Designing a minibinder against a bacterial HMA domain-containing protein

How does a protein grip a surface where acidic side chains surround a histidine, two cysteines and only a little nonpolar area? This site on a bacterial HMA domain-containing protein poses that problem for a helical minibinder of 78 residues, since polar groups that give up water need new partners.

The target sequence: MGISQEYAVRGMTCDHCVIAVTEEISALSGVISVDVDLVVNGNSRVSVASEHPLDANLVRVAVDEAGYEISD

The starting binder: GPDENLSKEEIEEIIREIAEFLGLEPEEVLEELLSKEGYHELQQRLSEHAEKSEETHRRWRELKDAAKAARRRLRALN

In silico complex, binder last:
């Protein structure tokens, strides 16, 4: 049974940003897929499908490693 | 992993390569790698520069990972 969690990510401006965030989140254990709805000059919507709930801190670190930031 | 074993010389080379790619001074790149806000700005600049051509896209894939590795190593040295 899969779970879907959604995150708001700011600072993404182009498709390369999407590639980088997707790669970092996809490397987390249990991630099935990542879908990004890019919003330039705003909060992009990042939807993550996973086998189990993801630790919010691990997702935050992954987004930070890509060079972007989760919006609260 | 290989980013855990980066030498000081390898970090300096990565910094020079990023600086050349972005048209920045190496000292500016180093300062950006050391802070969270600077690192985010650096990665954003790398991503935006990659939009210019297929050649810059290929180079970007190498440099975004190199910047991540250099930052991790620099933070570990503190």
């Amino acid at each position: 049974m899969g779970i879907s969690q959604e995150y708001a990510v700011r600072g993404m401006t182009c498709d390369h940003c999407v590639i980088a965030v997707t790669e970092e989140i996809s490397a987390l254990s249990g991630v099935i897929s990542v879908d990004v709805d890019l919003v330039v000059n705003g909060n992009s919507r990042v939807s993550v499908a996973s086998e189990h709930p993801l630790d919010a801190n691990l997702v935050r670190v992954a987004v930070d490693e890509a060079g972007y930031e989760i919006s609260d | 992993g290989p980013d855990e074993n980066l030498s000081k010389e390898e970090i300096e080379e990565i910094i020079r390569e990023i600086a050349e790619f972005l048209g920045l001074e190496p000292e500016e790149v180093l300062e950006e790698l050391l802070s969270k806000e600077g690192y985010h700005e650096l990665q954003q600049r790398l991503s935006e520069h990659a939009e210019k051509s297929e050649e810059t896209h290929r180079r970007w894939r190498e440099l975004k990972d190199a910047a991540k590795a250099a930052r991790r190593r620099l933070r570990a040295l503190n």

All structures and effects on binding here are computed from a prediction model's view of the interface, not measured. Each variant is built on the best design so far, called the template, and compared with it. Mutated residues belong to the binder, and the partners they touch belong to the target.

1. What follows from Gln43→Ala, Glu51→Asp and Lys68→Tyr, when Gln43 rests on target Gly67, Glu51 meets Cys14 and His16, and Lys68 forms a salt bridge with Glu24? The variant ranks far worse and has no reliable placement on the target. Shorter side chains and a lost charge may all contribute.

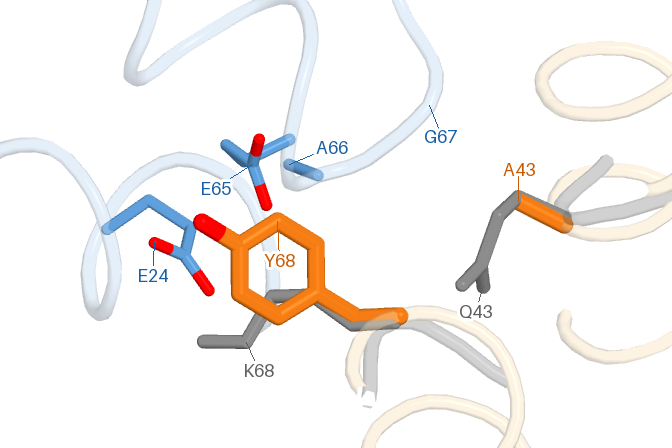
Lys68→Tyr and Gln43→Ala on the template's pose, with old side chains gray, new ones orange, and target Glu24, Glu65 and Gly67 blue. Throughout, dashed lines are the polar contacts of just the one model drawn; only those that persist from model to model count as bonds in the text.

2. His57, in helix 4, lies against target His16 and hydrogen-bonds to it; what does His57→Asp do? It ranks better and becomes the template. Aspartate keeps both interactions, while binder Arg61 loses its salt bridge to target Glu23. A carboxylate may be a better hydrogen-bond acceptor for His16, though the contacts alone do not explain the gain.

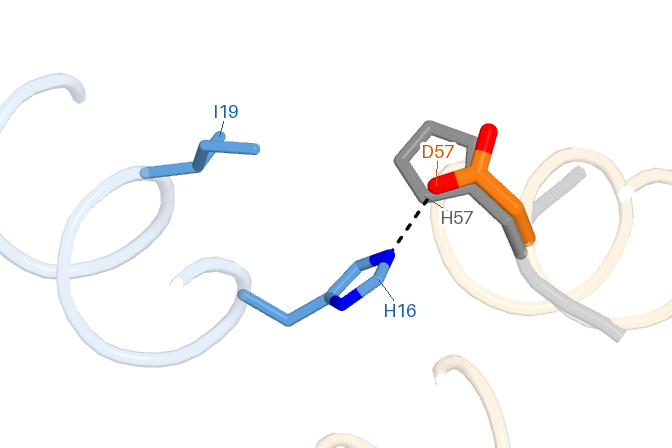
His57→Asp beside target His16 and Ile19.

3. Ser47, in helix 3, touches target His16 and hydrogen-bonds to Tyr68; how does Ser47→Leu fare? Predicted binding weakens sharply, and no dependable complex emerges. Leucine removes the hydroxyl and adds bulk, and this variant cannot separate the two effects.

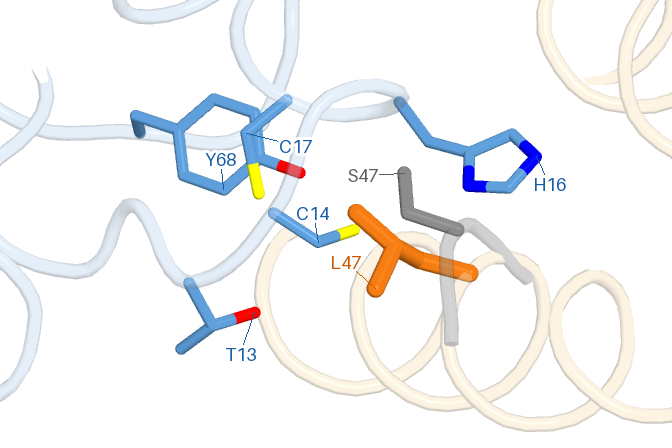
Ser47→Leu among target His16, Cys17 and Tyr68.

4. What about Lys68→Thr in helix 4, where lysine lies along target Glu24 and Glu65 and pairs its charge with Glu24? It ranks far worse, leaving the binder's position uncertain. Short, neutral threonine probably cannot replace a long, positive side chain between two acids.

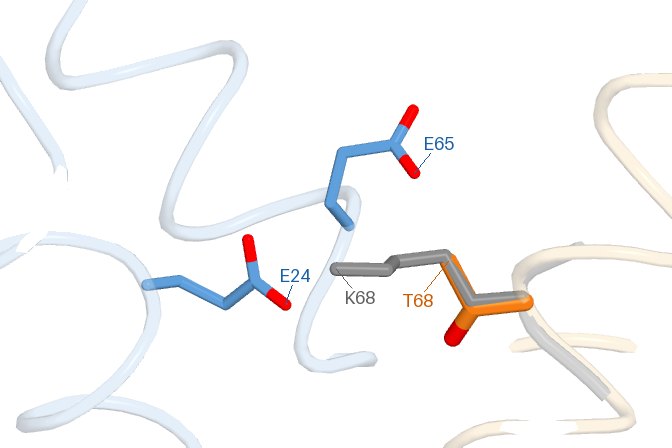
Lys68→Thr overlaid on the template's pose near target Glu24 and Glu65.

5. How does Ser47→Thr fare, keeping a hydroxyl where serine meets target His16 and Tyr68? It is predicted to weaken binding greatly. No trustworthy pose results, but threonine differs only by a methyl group, which suggests that space is tight.

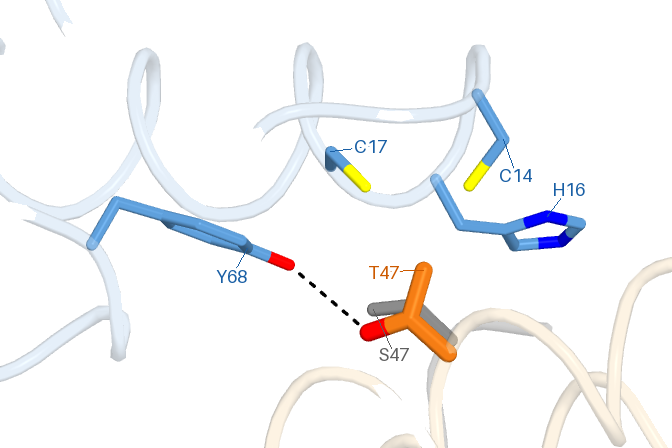
Ser47→Thr with target His16, Cys17 and Tyr68.

6. Lys36 only grazes target Asp64 and Glu69, as Glu48 does Thr13, and Arg61 does Ile19 and Glu23; what comes of Lys36→Arg, Glu48→Trp and Arg61→Val? The ranking falls steeply, and the docking is unresolved. Such faint contacts explain little, although tryptophan's bulk or valine's poor fit to a helix could matter.

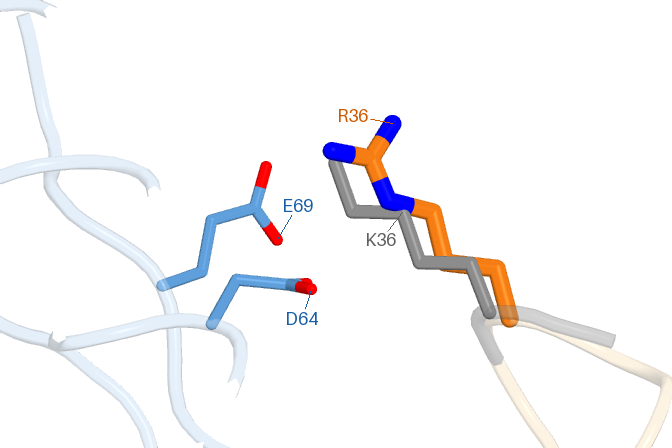
Lys36→Arg superimposed on the template's pose by target Asp64 and Glu69.

7. What happens with Ser47→Pro, Asp57→Glu and Trp60→Tyr, when all the original residues touch target His16 and Trp60 also covers Ile19? This variant ranks far worse and yields no credible binding mode. Proline may distort helix 3, but either of the other mutations could also disturb the fit around His16.

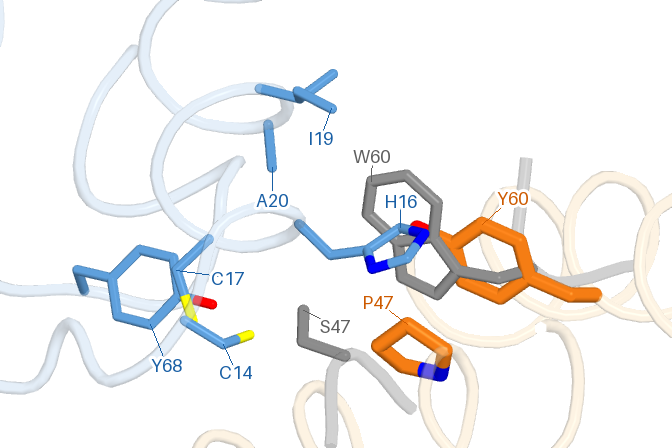
Ser47→Pro and Trp60→Tyr near target His16, Ile19 and Tyr68.

8. What does Ser47→Trp do, putting an aromatic ring where serine contacts target His16 and Tyr68? Binding is predicted to be much weaker. The model cannot settle the complex, as might be expected if the largest side chain enters a cramped space.

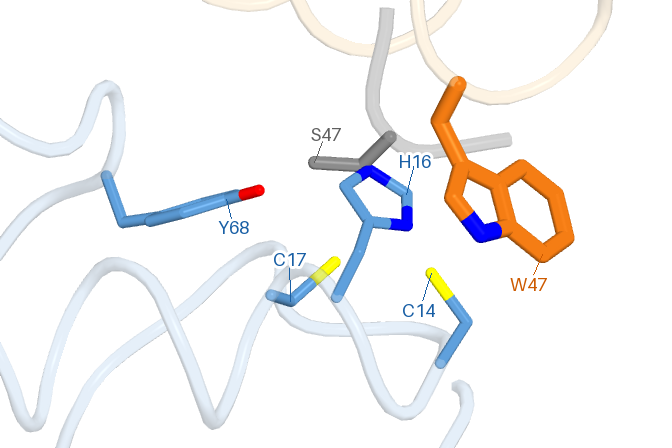
Ser47→Trp beside target His16, Cys17 and Tyr68.

9. His40, in helix 3, hydrogen-bonds to target Asp64 and rests on Gly67; how does His40→Gln compare? On this template it ranks far worse, with no reliable contacts to inspect. Glutamine can also form hydrogen bonds, but its different geometry may not preserve the link to Asp64.

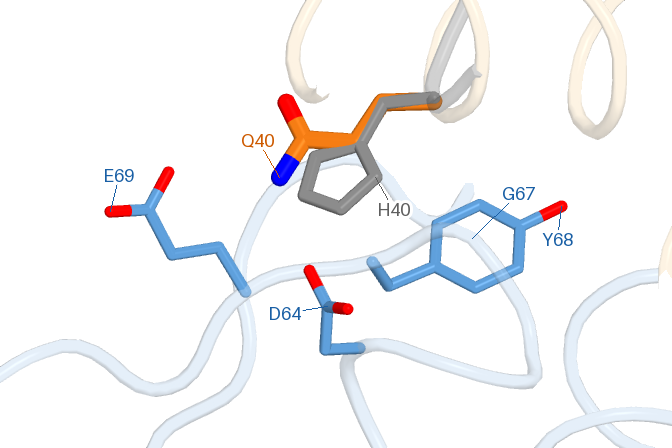
His40→Gln laid onto the template's pose near target Asp64, Gly67 and Glu69.

10. Glu51, in helix 3, lies against target Cys14 and His16 and hydrogen-bonds to the latter; what does Glu51→Asp do alone? It ranks worse. Aspartate retains a hydrogen bond to His16 but loses the packing on both residues. The charge is unchanged, so glutamate's extra methylene probably supplies useful reach and surface.

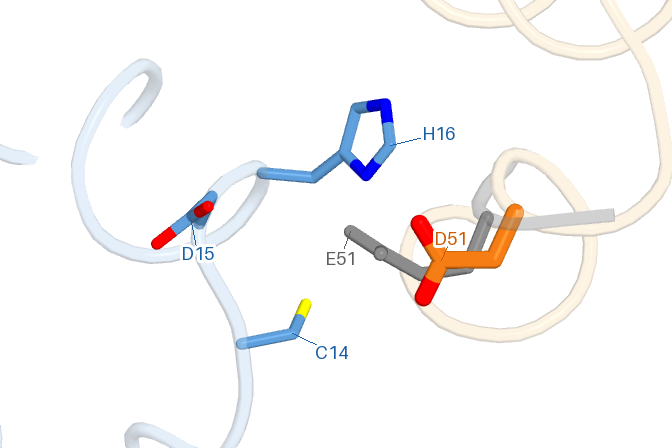
Glu51→Asp with target Cys14, Asp15 and His16.

11. How do Lys36→Asn, Glu51→Ile and Trp60→Tyr fare, given that Lys36 skims target Asp64 and Glu69, Glu51 meets Cys14 and His16, and Trp60 covers His16 and Ile19? Predicted binding drops greatly, and the pose is uncertain. Isoleucine's side chain cannot hydrogen-bond to His16, which is one possible cause among several.

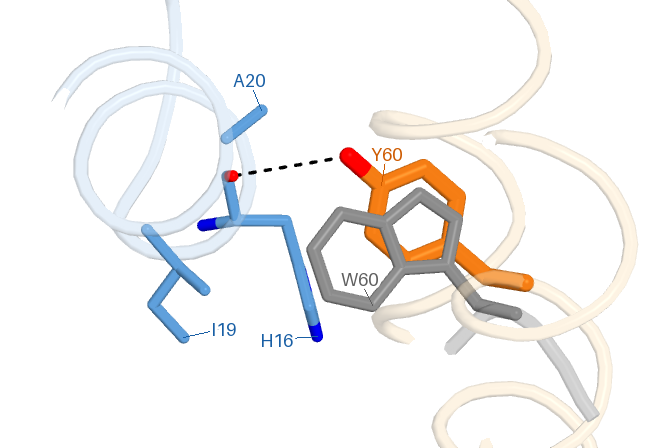
Trp60→Tyr beside target His16, Ile19 and Ala20.

12. What of Ser47→Asn, Glu48→Thr and Trp60→Glu, where Ser47 and Trp60 both touch target His16 and Glu48 brushes Thr13? The combination ranks far worse and cannot be placed with confidence. Crowding at position 47 and replacing a broad ring with an acid near an acidic surface are both plausible costs.

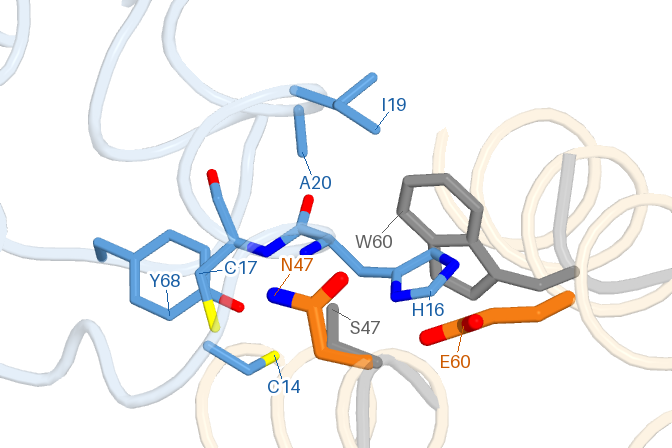
Ser47→Asn and Trp60→Glu on the template's pose near target His16, Ile19 and Tyr68.

13. What does Trp60→Tyr do by itself, in helix 4 where tryptophan covers target His16 and Ile19? It is predicted to weaken binding severely, and no convincing complex forms. Tyrosine's smaller ring and polar hydroxyl probably suit this patch poorly. This mutation might have sufficed to sink variants 7 and 11.

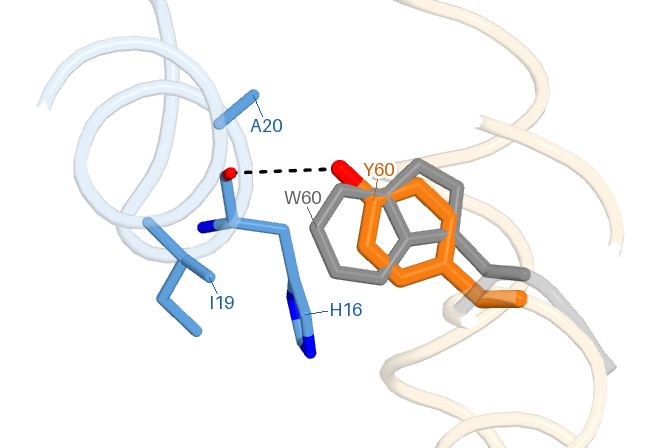
Trp60→Tyr with target His16, Ile19 and Ala20.

14. Gln43 rests on target Gly67, Glu48 grazes Thr13, and Lys64 forms a salt bridge with Glu23; what results from Gln43→Trp, Glu48→Leu and Lys64→Arg? The variant ranks far worse, with its docking unresolved. Arginine preserves the charge, so altered shape or the new nonpolar groups may be responsible, but no mutation is isolated.

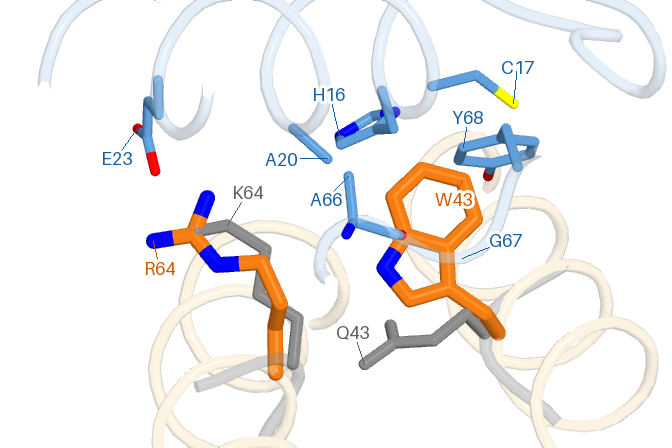
Gln43→Trp and Lys64→Arg overlaid on the template's pose near target Glu23 and Gly67.

15. Ala50 and Asp57 contact target His16, and Lys68 pairs with Glu24; how do Ala50→Leu, Asp57→Ile and Lys68→Asn compare? Much weaker binding is predicted, without a dependable pose. Giving up a hydrogen bond and a salt bridge while adding bulk beside His16 could explain it.

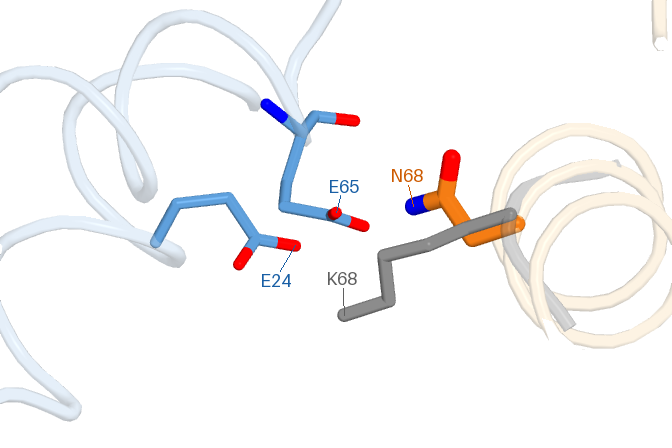
Lys68→Asn on the template's pose beside target Glu24 and Glu65.

16. What does His40→Trp do where histidine bonds to target Asp64 and touches Gly67? It ranks far worse. Tryptophan spreads over target Gly67, Tyr68 and Glu69 but makes no hydrogen bond to Asp64. Binder Lys36 gains a salt bridge to Asp64, while binder Glu51 loses its hydrogen bond to His16. The larger ring may shift the binder, disturbing the fit elsewhere.

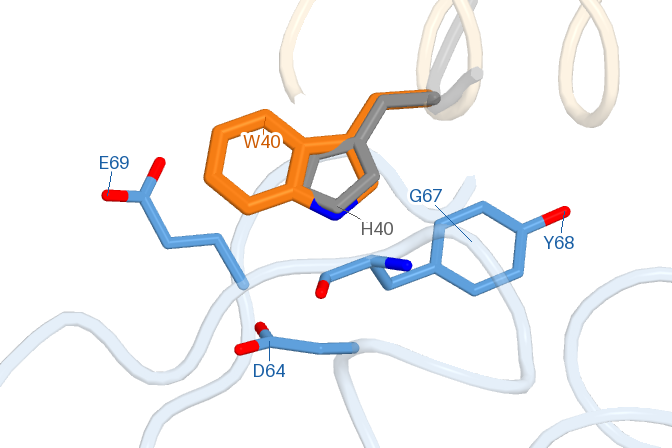
His40→Trp among target Asp64, Gly67, Tyr68 and Glu69.

17. How does Ser47→Ala fare, trimming a side chain that touches target His16 and hydrogen-bonds to Tyr68? It is predicted to strengthen binding greatly and becomes the template. Alanine gives up the hydrogen bond and nestles against target His16 and Cys17. Binder Gln43 now touches target Ala66, binder Gln44 hydrogen-bonds to the backbone of Gly67, and binder Trp60 reaches Ala20. Since every larger replacement tried ranks far worse, a small side chain probably lets the helices seat more closely.

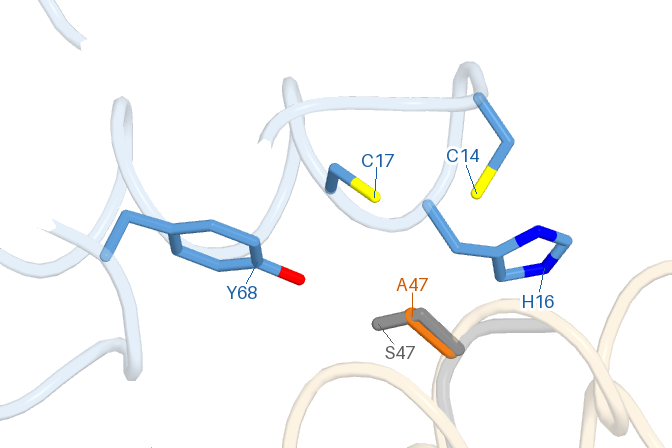
Ser47→Ala beside target His16, Cys17 and Tyr68.

18. With Trp60 now spanning target His16, Ile19 and Ala20, what does Trp60→Phe do? It ranks worse. Phenylalanine keeps only the His16 contact, suggesting that a single ring, as with tyrosine, is too small to cover the patch.

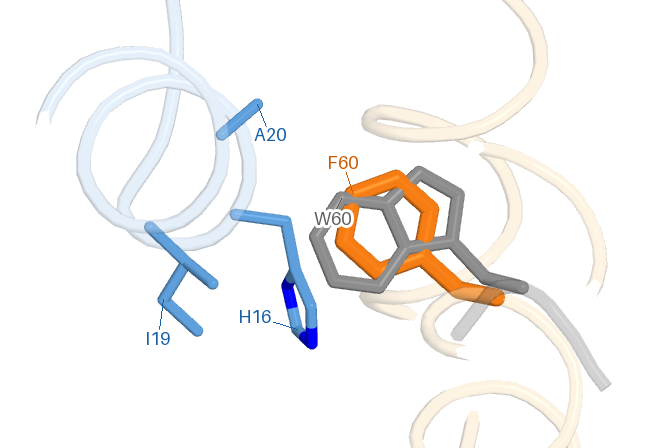
Trp60→Phe near target His16, Ile19 and Ala20.

19. What comes of Glu32→Lys, His40→Gln and Lys52→Glu, when His40 engages target Asp64 and Gly67, and neither Glu32 in helix 2 nor Lys52 in helix 3 has a lasting partner? The variant ranks better and becomes the template. Gln40 stays on Gly67 and hydrogen-bonds to Glu69 instead of Asp64, while Lys32 and Glu52 make no consistent contact. Binder Tyr39 gains packing on target Gly67, binder Gln44 trades its Gly67 bond for contact with Gly11, and binder Trp60 leaves Ala20. His40→Gln alone ranks far worse in variant 9, so Ala47 or the charge swaps may change its effect; no single mutation can take the credit.

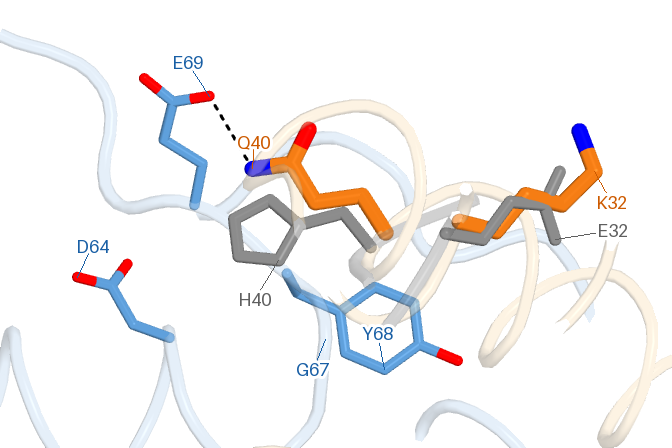
His40→Gln and Glu32→Lys, with target Asp64, Gly67 and Glu69.

The best design carries Glu32→Lys, His40→Gln, Ser47→Ala, Lys52→Glu and His57→Asp. It ranks far better than the start, and its interface is predicted with confidence.

Its sequence: GPDENLSKEEIEEIIREIAEFLGLEPEEVLEKLLSKEGYQELQQRLAEHAEESEETDRRWRELKDAAKAARRRLRALN

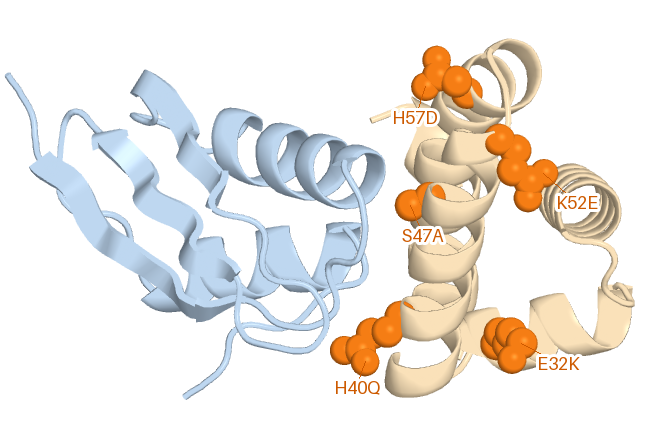
The final complex, with the target pale blue, the binder pale orange and side chains that differ from the start as orange spheres.

What, then, does this target want? The predictions favor a close fit around its His16, built from a small alanine at binder position 47, a long glutamate at 51, aspartate at 57 and a broad tryptophan at 60 that also covers target Ile19. They favor positive side chains along helix 4, where binder Lys64, Lys68 and Arg72 pair with target Glu23, Glu24 and Glu65 respectively, though only Lys68 is tested alone. Binder Tyr39, Gln40 and Gln43 cover the target's Gly67 loop, with position 40 favoring histidine or glutamine depending on the rest of the design.

The predictions argue against anything larger than serine at binder position 47, tryptophan at 40, a shorter acid at 51, a smaller ring at 60 and a short, neutral residue at 68.